Researcher: The target is acylphosphatase: MTEQRTVLFRGHVQGVGFRATTSRIAAGLAVSGTVRNLPDGRVELVAEGEPEELNELLRQVRDHFPTHISKCETTTSPPTGEHDRFTIRY

The starting antibody Fv, numbered sequentially along each chain, is: VH: QITLKESGPTLVKPTQTLTLTCTVSGFSLTVSAVNWIRQPPGKALEWLGVIYGDGDKDYNAAFMSRLTITKDNSKNQVVLTMNNMDPVDTATYYCARQVTDEGDSWKMYWGQGTLVTVSS VL: DIQMTQSPSSLSASVGDRVTITCKASQDIYGLLAWYQQKPGKAPKLLIYDASTRDTGVPDRFSGSGYGTDFTFTISSLQPEDIATYFCQQNYSLPLTFGQGTKLEIK

Predicted structure:
């Protein structure tokens, strides 16, 4: 029941340690994928794993940044299997 | 060469609406966020709000009831609109480019500012 | 909102002196603090970001340090052209907030 989620975060999310924090949280969970800053100011998270692990990743990210995230948009898709770990993309 | 230049009226009457335009060059408004900040004479700087590359916005809660920030990416213009001006709103108004690329750094580069006086 | 308390409010020093200005945040802002120089009638100029990193072209006599809530800005050897107001700014959370400024004068 592995899936991929692509999450776009909006708000005061760049330059605040968002990617580093997300990567640290992901390292403690059974997820793989990437996080990167988009040129337009958003942060893109692409994560693969079981739905429970992905839910926990997003919960911890939101808990760490409760006033920074103004909106997020999530797309669920089939897993690609192309991520063997969680990394920051540049 | 990266520049930001504020323009608009230097004198407004109480209750009037202020409209300021920030004209930018050397970077894309679809990439860099632009902030508005003001400095009342002899007082600390006050952040008013920001418009991001994707068009999303955040406002200082103290001003949000009368503040609007918009932009036109093709004209390289960011527009501040502030309703119901009062003499306490007399300040130098700045627009500033926010840079958050490549690393986790957050930097801000300012325009020259424009003084707006609110009086009868 | 995160309050930034800066000290001293004014400072008089001689050319060649070491100058130190401090900024305190009302809560943890990690290293997300900038220092600006503002000369009369001019826009603020970024000197230091991320508490300790000099912006491109900033002379190495300017430095910053600190983490968490307590931050220090130093001019190692004051020059005549350093007459300005200096202020800190946190960018950890919105609203962005600023120190009240330190007016630096040459004796």
């Amino acid at each position: 029941m592995t899936e991929q989620r692509t999450v776009l975060f909006r708000g005061h999310v760049q330059g605040v340690g968002f990617r580093a924090t997300t990567s640290r949280i992901a390292a403690g969970l059974a997820v793989s994928g990437t996080v990167r800053n988009l040129p337009d100011g958003r942060v893109e998270l692409v994560a693969e794993g079981e739905p429970e692990e992905l839910n926990e990743l997003l919960r911890q990210v939101r808990d760490h940044f409760p006033t920074h995230i103004s909106k997020c948009e999530t797309t669920t898709s089939p897993p690609t299997g192309e991520h063997d770990r969680f990394t920051i993309r540049y | 060469q990266i520049t930001l230049k504020e323009s608009g009226p230097t004198l407004v009457k109480p209750t009037q609406t202020l409209t300021l335009t920030c004209t930018v060059s050397g970077f894309s408004l679809t990439v860099s966020a632009v902030n508005w900040i003001r400095q009342p004479p002899g007082k600390a700087l006050e952040w008013l709000g920001v418009i991001y590359g994707d068009g999303d916005k955040d406002y200082n809660a103290a001003f949000m009831s009368r503040l609007t920030i918009t932009k036109d990416n093709s004209k390289n213009q960011v527009v501040l609109t502030m309703n119901n001006m009062d003499p306490v709103d007399t300040a130098t108004y700045y627009c500033a480019r926010q840079v958050t690329d490549e690393g986790d750094s957050w930097k801000m580069y300012w325009g020259q500012g424009t003084l707006v006086t609110v009086s009868s | 909102d995160i309050q930034m308390t800066q000290s001293p409010s004014s400072l008089s020093a001689s050319v060649g002196d070491r100058v130190t200005i401090t900024c305190k945040a009302s809560q943890d802002i990690y290293g997300l603090l900038a220092w600006y120089q503002q000369k009369p009638g001019k826009a603020p100029k970024l000197l230091i970001y991320d508490a300790s990193t000099r912006d491109t072209g900033v002379p190495d006599r300017f430095s910053g340090s600190g983490y968490g809530t307590d931050f220090t800005f130093t001019i190692s050897s004051l020059q005549p052209e350093d007459i300005a107001t200096y202020f800190c700014q946190q960018n950890y959370s919105l609203p962005l907030t600023f120190g009240q400024g330190t007016k630096l004068e040459i004796k």

Modeller: All structures and binding effects here are computed predictions, not laboratory measurements.

Researcher: The first step is heavy G53→Y + light L94→S. The glycine shares a backbone hydrogen bond with target D40, and the leucine rests against target H12. Plainly, does this help or harm predicted binding?

Modeller: It harms it badly, so the start remains the reference, the design we build on. No reliable pose emerges. Tyrosine may crowd the CDR-H2 turn, or serine may leave the histidine uncovered.

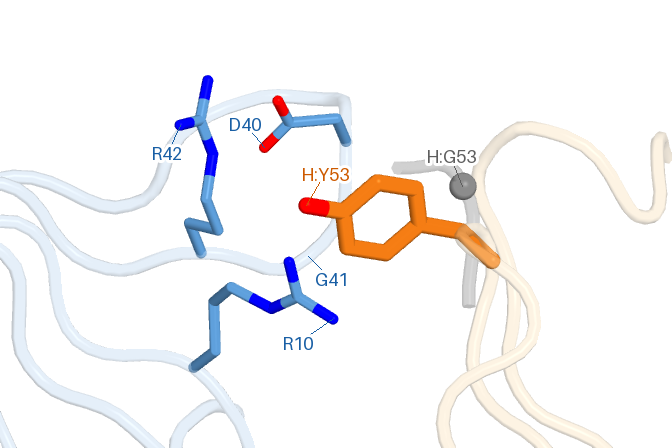
Heavy G53→Y is shown with the old side chain gray, the new one orange, and target R10, D40, G41 and R42 blue. The close-ups each come from a single predicted structure, whose polar contacts are dashed; only those that persist from model to model count as bonds in the text.

Researcher: Heavy T100, in CDR-H3, lies against target Q14 and hydrogen-bonds to it. Would you expect T100→H to loosen the hold?

Modeller: Yes, the predicted hold loosens greatly. The antibody has no clear placement; perhaps the ring fits poorly where a compact, branched side chain sits.

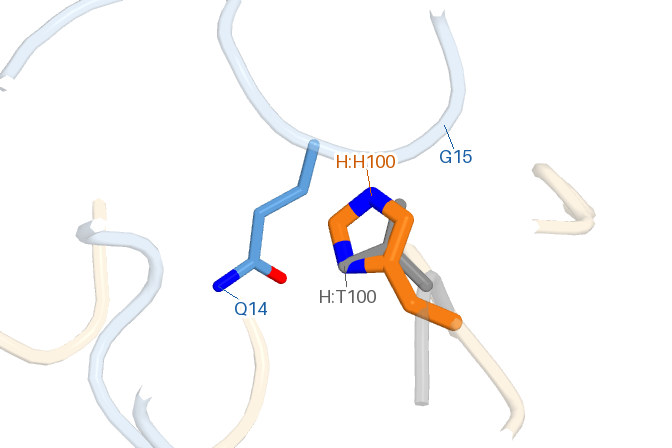
Heavy T100→H is shown with target Q14 and G15.

Researcher: Heavy V31, in CDR-H1, only grazes target P39, D40 and G41. Does V31→M raise, lower or preserve modelled binding?

Modeller: It raises it, making this the reference. Methionine settles against target P39, and that nonpolar contact may outweigh two losses: heavy Y52's hydrogen bond to target H12 and heavy D104's salt bridge to target R19.

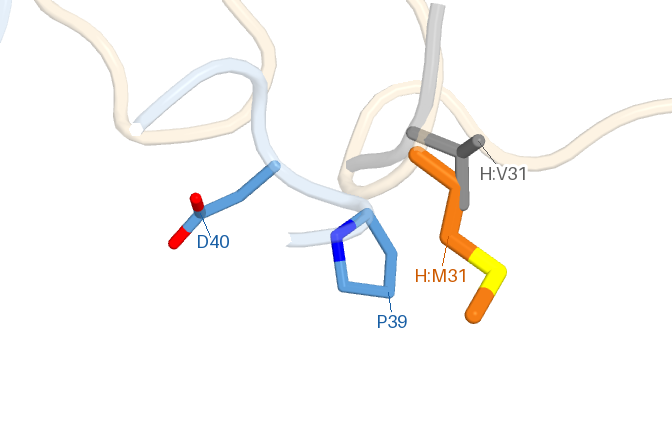
Heavy V31→M is shown with target P39 and D40.

Researcher: Heavy Y52 covers target G11, while heavy D104 hydrogen-bonds to target N37 and the backbone of G15 and G17. Should I expect a boost from heavy Y52→L + D104→Y?

Modeller: No, expect a steep decline, with no dependable pose. Tyrosine probably cannot replace a small carboxylate against that backbone, though losing the ring at heavy 52 may also matter.

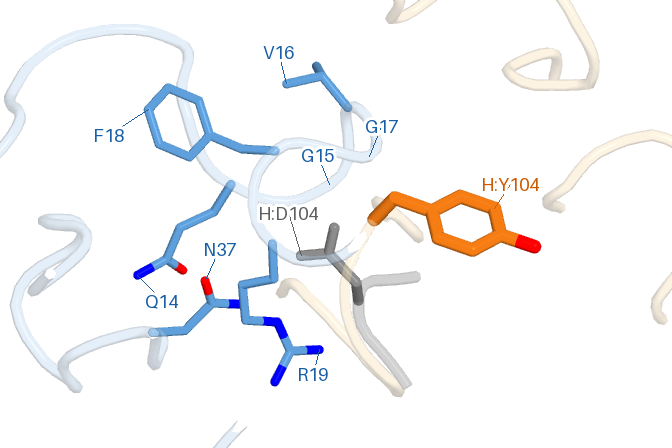
Heavy D104→Y, laid onto the earlier design's pose, is shown with target Q14 through R19 and N37.

Researcher: Heavy G53 bonds to target D40's backbone, and heavy G103 brushes target R19. With G53→T + G103→R, is predicted binding tightened or loosened?

Modeller: Greatly loosened, by the look of it. Threonine still bonds to target D40 and arginine adds little, but heavy D54 loses its backbone bond to D40 and its packing against target D40 and R42. The turn may need glycine's small size.

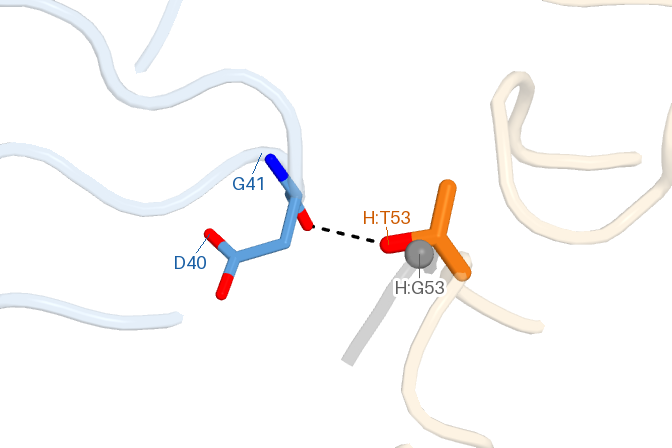
Heavy G53→T is shown with target D40 and G41.

Researcher: Heavy E102 hydrogen-bonds through its backbone to target R19. Does E102→G help or harm in the prediction?

Modeller: It harms severely, leaving the pose uncertain. Glycine could make the same bond, so the cause may be a floppier loop or the lost negative charge.

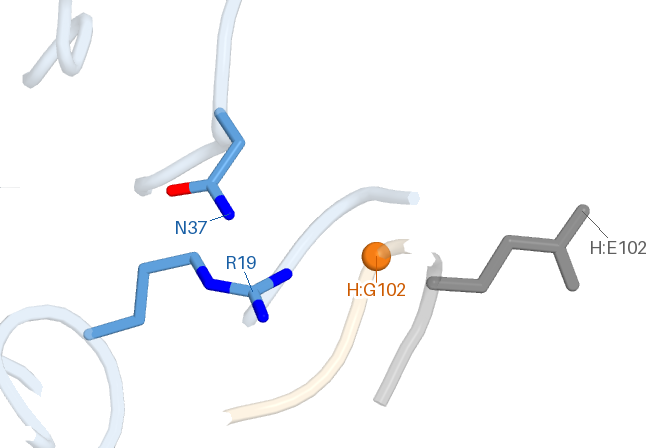
Heavy E102→G is shown with target R19 and N37.

Researcher: Heavy M31 contacts target P39, and light Y92, in CDR-L3, leans on target H68 and bonds to it through the backbone. Would you expect heavy M31→S + light Y92→W to loosen the hold?

Modeller: No, the modelled hold is far tighter, and both substitutions enter the reference. The old contacts remain, and tryptophan also reaches target V16 and F65. Heavy D104 regains its salt bridge, and light N91 bonds to target G15. The larger ring plausibly buries more nonpolar surface, but this step cannot divide the credit.

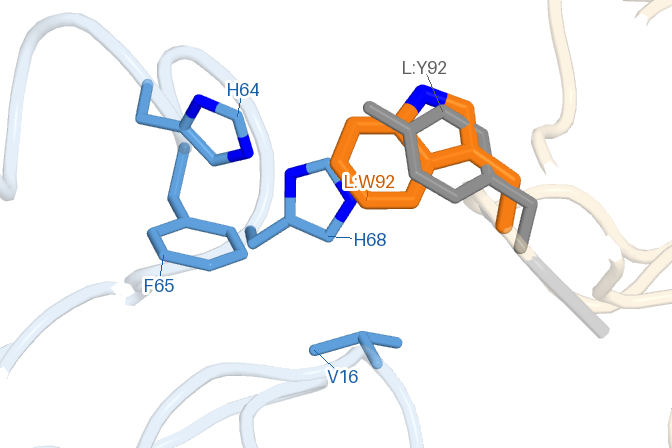
Light Y92→W is shown with target V16, H64, F65 and H68.

Researcher: Heavy D104 now engages target G15, G17, R19 and N37; light S93 skims target H12, T67 and H68. Does heavy D104→E + light S93→L raise, lower or preserve predicted binding?

Modeller: It lowers it. Leucine meets target H68 and glutamate keeps the salt bridge, but the hydrogen bonds to target G15, G17 and N37 disappear. Glutamate seems too long for that niche.

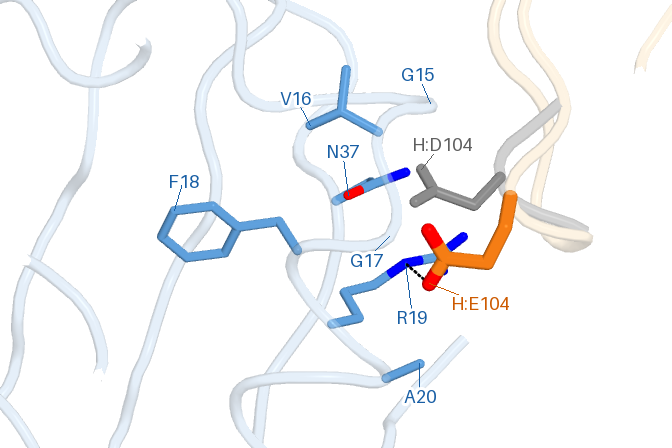
Heavy D104→E is shown with target G15 through A20 and N37.

Researcher: Heavy Y52 covers target G11 and bonds to target H12's backbone, while heavy S105 hardly reaches target G15. Should I expect Y52→K + S105→G to boost binding?

Modeller: No, expect a large decline. Lysine bonds to target G11's backbone, but heavy W106 loses target H12 and heavy D104 loses target N37. A missing ring or a more flexible CDR-H3 could unsettle them.

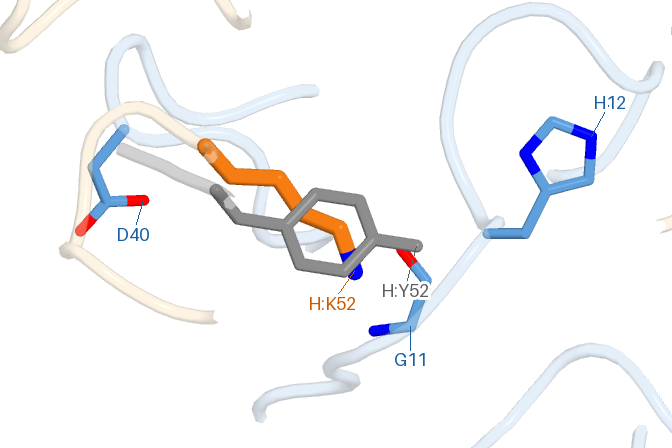
Heavy Y52→K is shown with target G11, H12 and D40.

Researcher: Heavy S105 and light Y30 only graze target G15 and H64, respectively. With heavy S105→P + light Y30→F, is computed binding tightened or loosened?

Modeller: Much loosened, it appears. Proline makes no lasting contact, and phenylalanine still grazes target H64. The contacts don't explain the drop, though proline might distort CDR-H3.

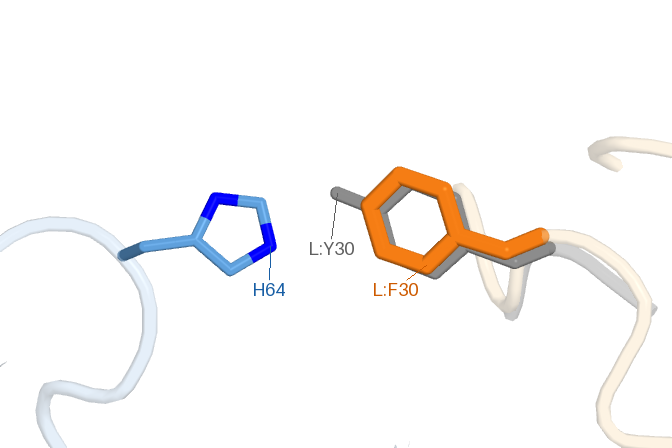
Light Y30→F is shown with target H64.

Researcher: Heavy D104→Y + light L96→D replaces the aspartate at the target's G15 loop and a leucine at the edge of target H12. Does it help or harm predicted binding?

Modeller: It harms it greatly, and no convincing pose remains. Tyrosine presumably breaks the aspartate's network, and burying a charge at light 96 could add to the cost.

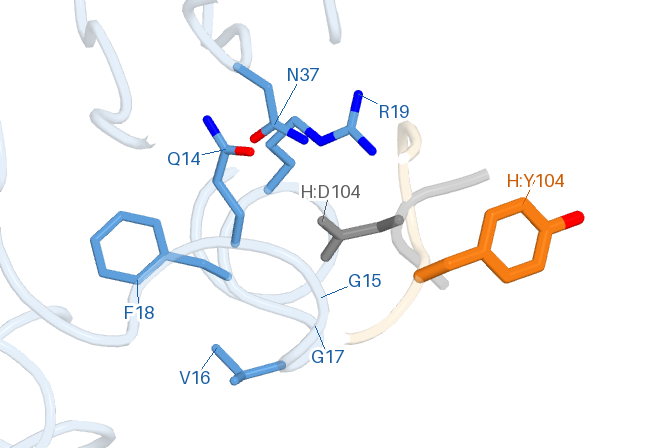
Heavy D104→Y is shown with target Q14 through R19 and N37.

Researcher: Heavy D101 brushes target R19 and N37, and light N91 hydrogen-bonds to target H12 and G15. Would you expect heavy D101→N + light N91→D to loosen the hold?

Modeller: Yes, a much looser hold is predicted, with no settled placement. Aspartate lacks asparagine's side-chain hydrogen-bond donor, which may matter at target G15, but either charge change could be responsible.

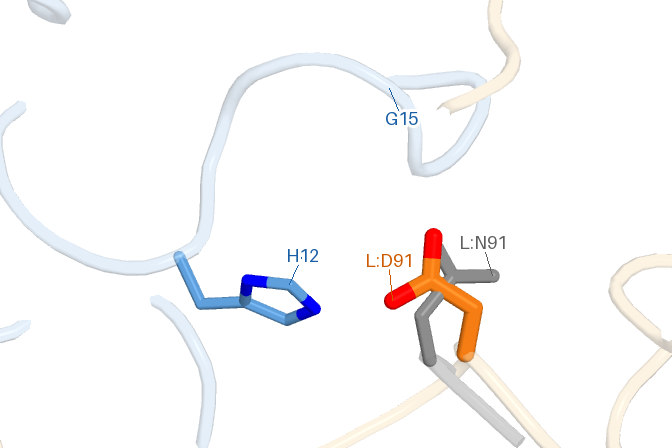
Light N91→D is shown with target H12 and G15.

Researcher: Heavy T100 rests on target Q14, and heavy S105 skims target G15. Does T100→R + S105→T raise, lower or preserve modelled binding?

Modeller: It lowers it sharply. Arginine reaches target L38 and P39, while heavy D104 loses its salt bridge and its packing. The long side chain may displace CDR-H3, though threonine could contribute.

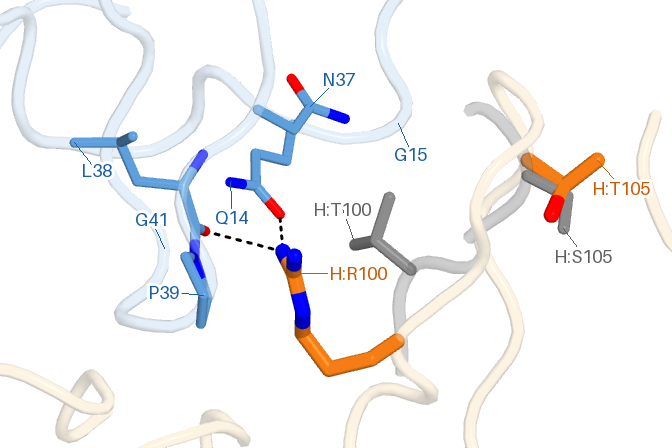
Heavy T100→R + S105→T is shown with target Q14, G15, N37, L38, P39 and G41.

Researcher: Light N91 bonds to target H12 and G15, and light W92 spans target V16, F65 and H68. Should I expect a boost from N91→F + W92→Y?

Modeller: No, expect a large decline. The bonds made by their backbones survive, but the contacts with target G15, V16 and F65 go. Both side chains probably matter.

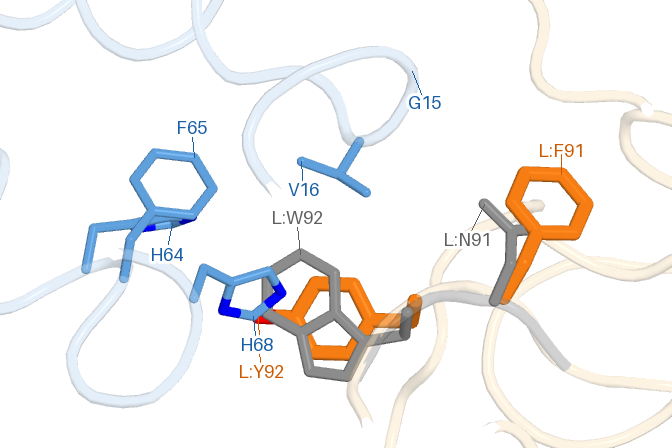
Light N91→F + W92→Y is shown with target G15, V16, H64, F65 and H68.

Researcher: With light W92→K alone, removing the ring from that same patch, is predicted binding tightened or loosened?

Modeller: Greatly loosened, by the look of it. Lysine keeps only the backbone bond to target H68, and heavy D104 loses target R19. This isolates the tryptophan and suggests its broad nonpolar face is what counts.

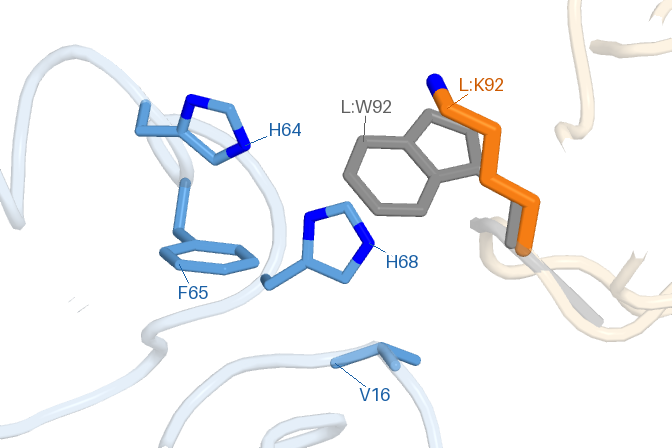
Light W92→K is shown with target V16, H64, F65 and H68.

Researcher: Heavy D104 holds target G15, G17, R19 and N37, while light S93 grazes target H12, T67 and H68. Does heavy D104→S + light S93→T help or harm computed binding?

Modeller: It harms it badly. Threonine stays peripheral, serine loses the aspartate's bonds, and light N91 lets go of target G15. Serine likely lacks both the reach and the charge.

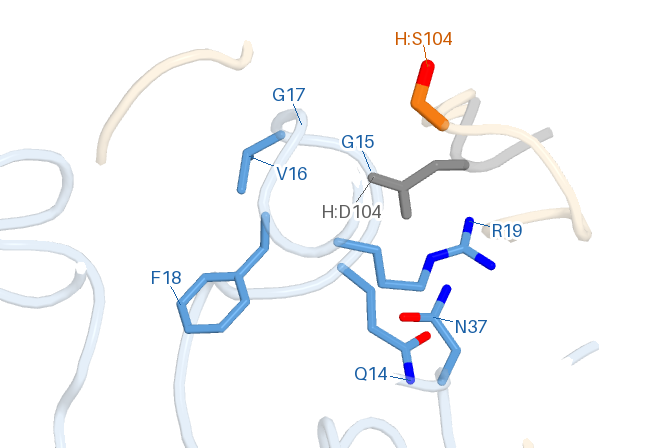
Heavy D104→S is shown with target Q14 through R19 and N37.

Researcher: Light L94 sits against target H12. Would you expect L94→V to loosen the hold?

Modeller: No, the predicted hold is about the same, and the reference keeps leucine. Valine also meets target H12, with mixed gains and losses elsewhere, so either aliphatic side chain seems adequate.

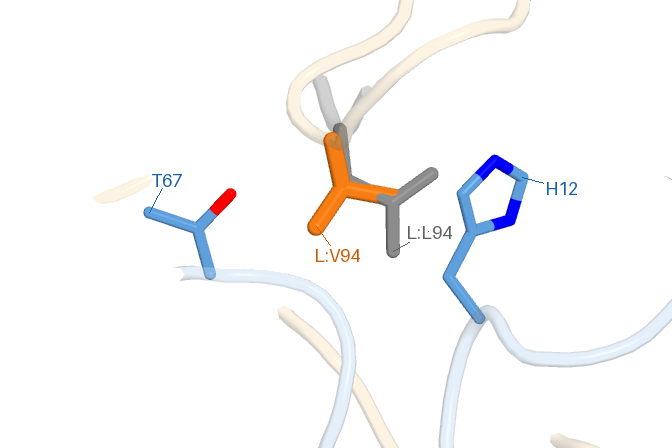
Light L94→V is shown with target H12 and T67.

Researcher: Heavy D56 touches target R10 and hydrogen-bonds to target S70; heavy T100 lies on target Q14. Does D56→Q + T100→I raise, lower or preserve predicted binding?

Modeller: It raises it, and both join the reference. Glutamine stays against target R10, heavy D58 takes over target S70, and isoleucine covers target Q14 and G15, although heavy D104 loses its salt bridge. Isoleucine, unlike histidine or arginine, keeps threonine's branching, which may suit the site, but neither substitution appears alone.

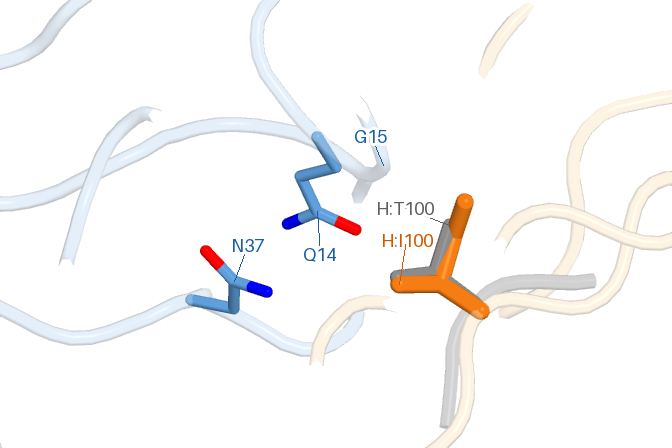
Heavy T100→I is shown with target Q14, G15 and N37.

Researcher: Which design is best overall?

Modeller: The one carrying heavy V31→S + D56→Q + T100→I and light Y92→W, predicted to bind far better than the start: VH: QITLKESGPTLVKPTQTLTLTCTVSGFSLTSSAVNWIRQPPGKALEWLGVIYGDGQKDYNAAFMSRLTITKDNSKNQVVLTMNNMDPVDTATYYCARQVIDEGDSWKMYWGQGTLVTVSS VL: DIQMTQSPSSLSASVGDRVTITCKASQDIYGLLAWYQQKPGKAPKLLIYDASTRDTGVPDRFSGSGYGTDFTFTISSLQPEDIATYFCQQNWSLPLTFGQGTKLEIK

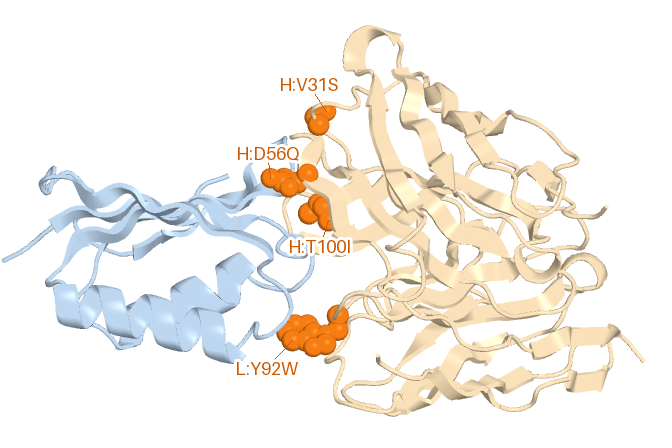
The final complex shows the target in pale blue and the binder in pale orange, with side chains that differ from the start as orange spheres.

Researcher: What does this target want from a binder?

Modeller: The predictions favor a close fit around the target loop from G11 to G17. Aspartate at heavy 104 bonds to its backbone, which seems more important than the salt bridge to target R19. Heavy Y52 and W106 supply rings, heavy 100 a compact branched side chain, light 91 an amide, and light 32 and 94 aliphatic cover.

On the flanks, they favor tryptophan at light 92 across target V16, F65 and H68, and heavy G53 and D54 against target D40 and R10. Heavy 31 accepts serine or methionine beside target P39. They disfavor histidine at heavy 100, glycine at heavy 102 and lysine at light 92. From paired substitutions only, they also argue against bulk at heavy 53, arginine at heavy 100, and replacing heavy Y52, D104, S105 or light N91.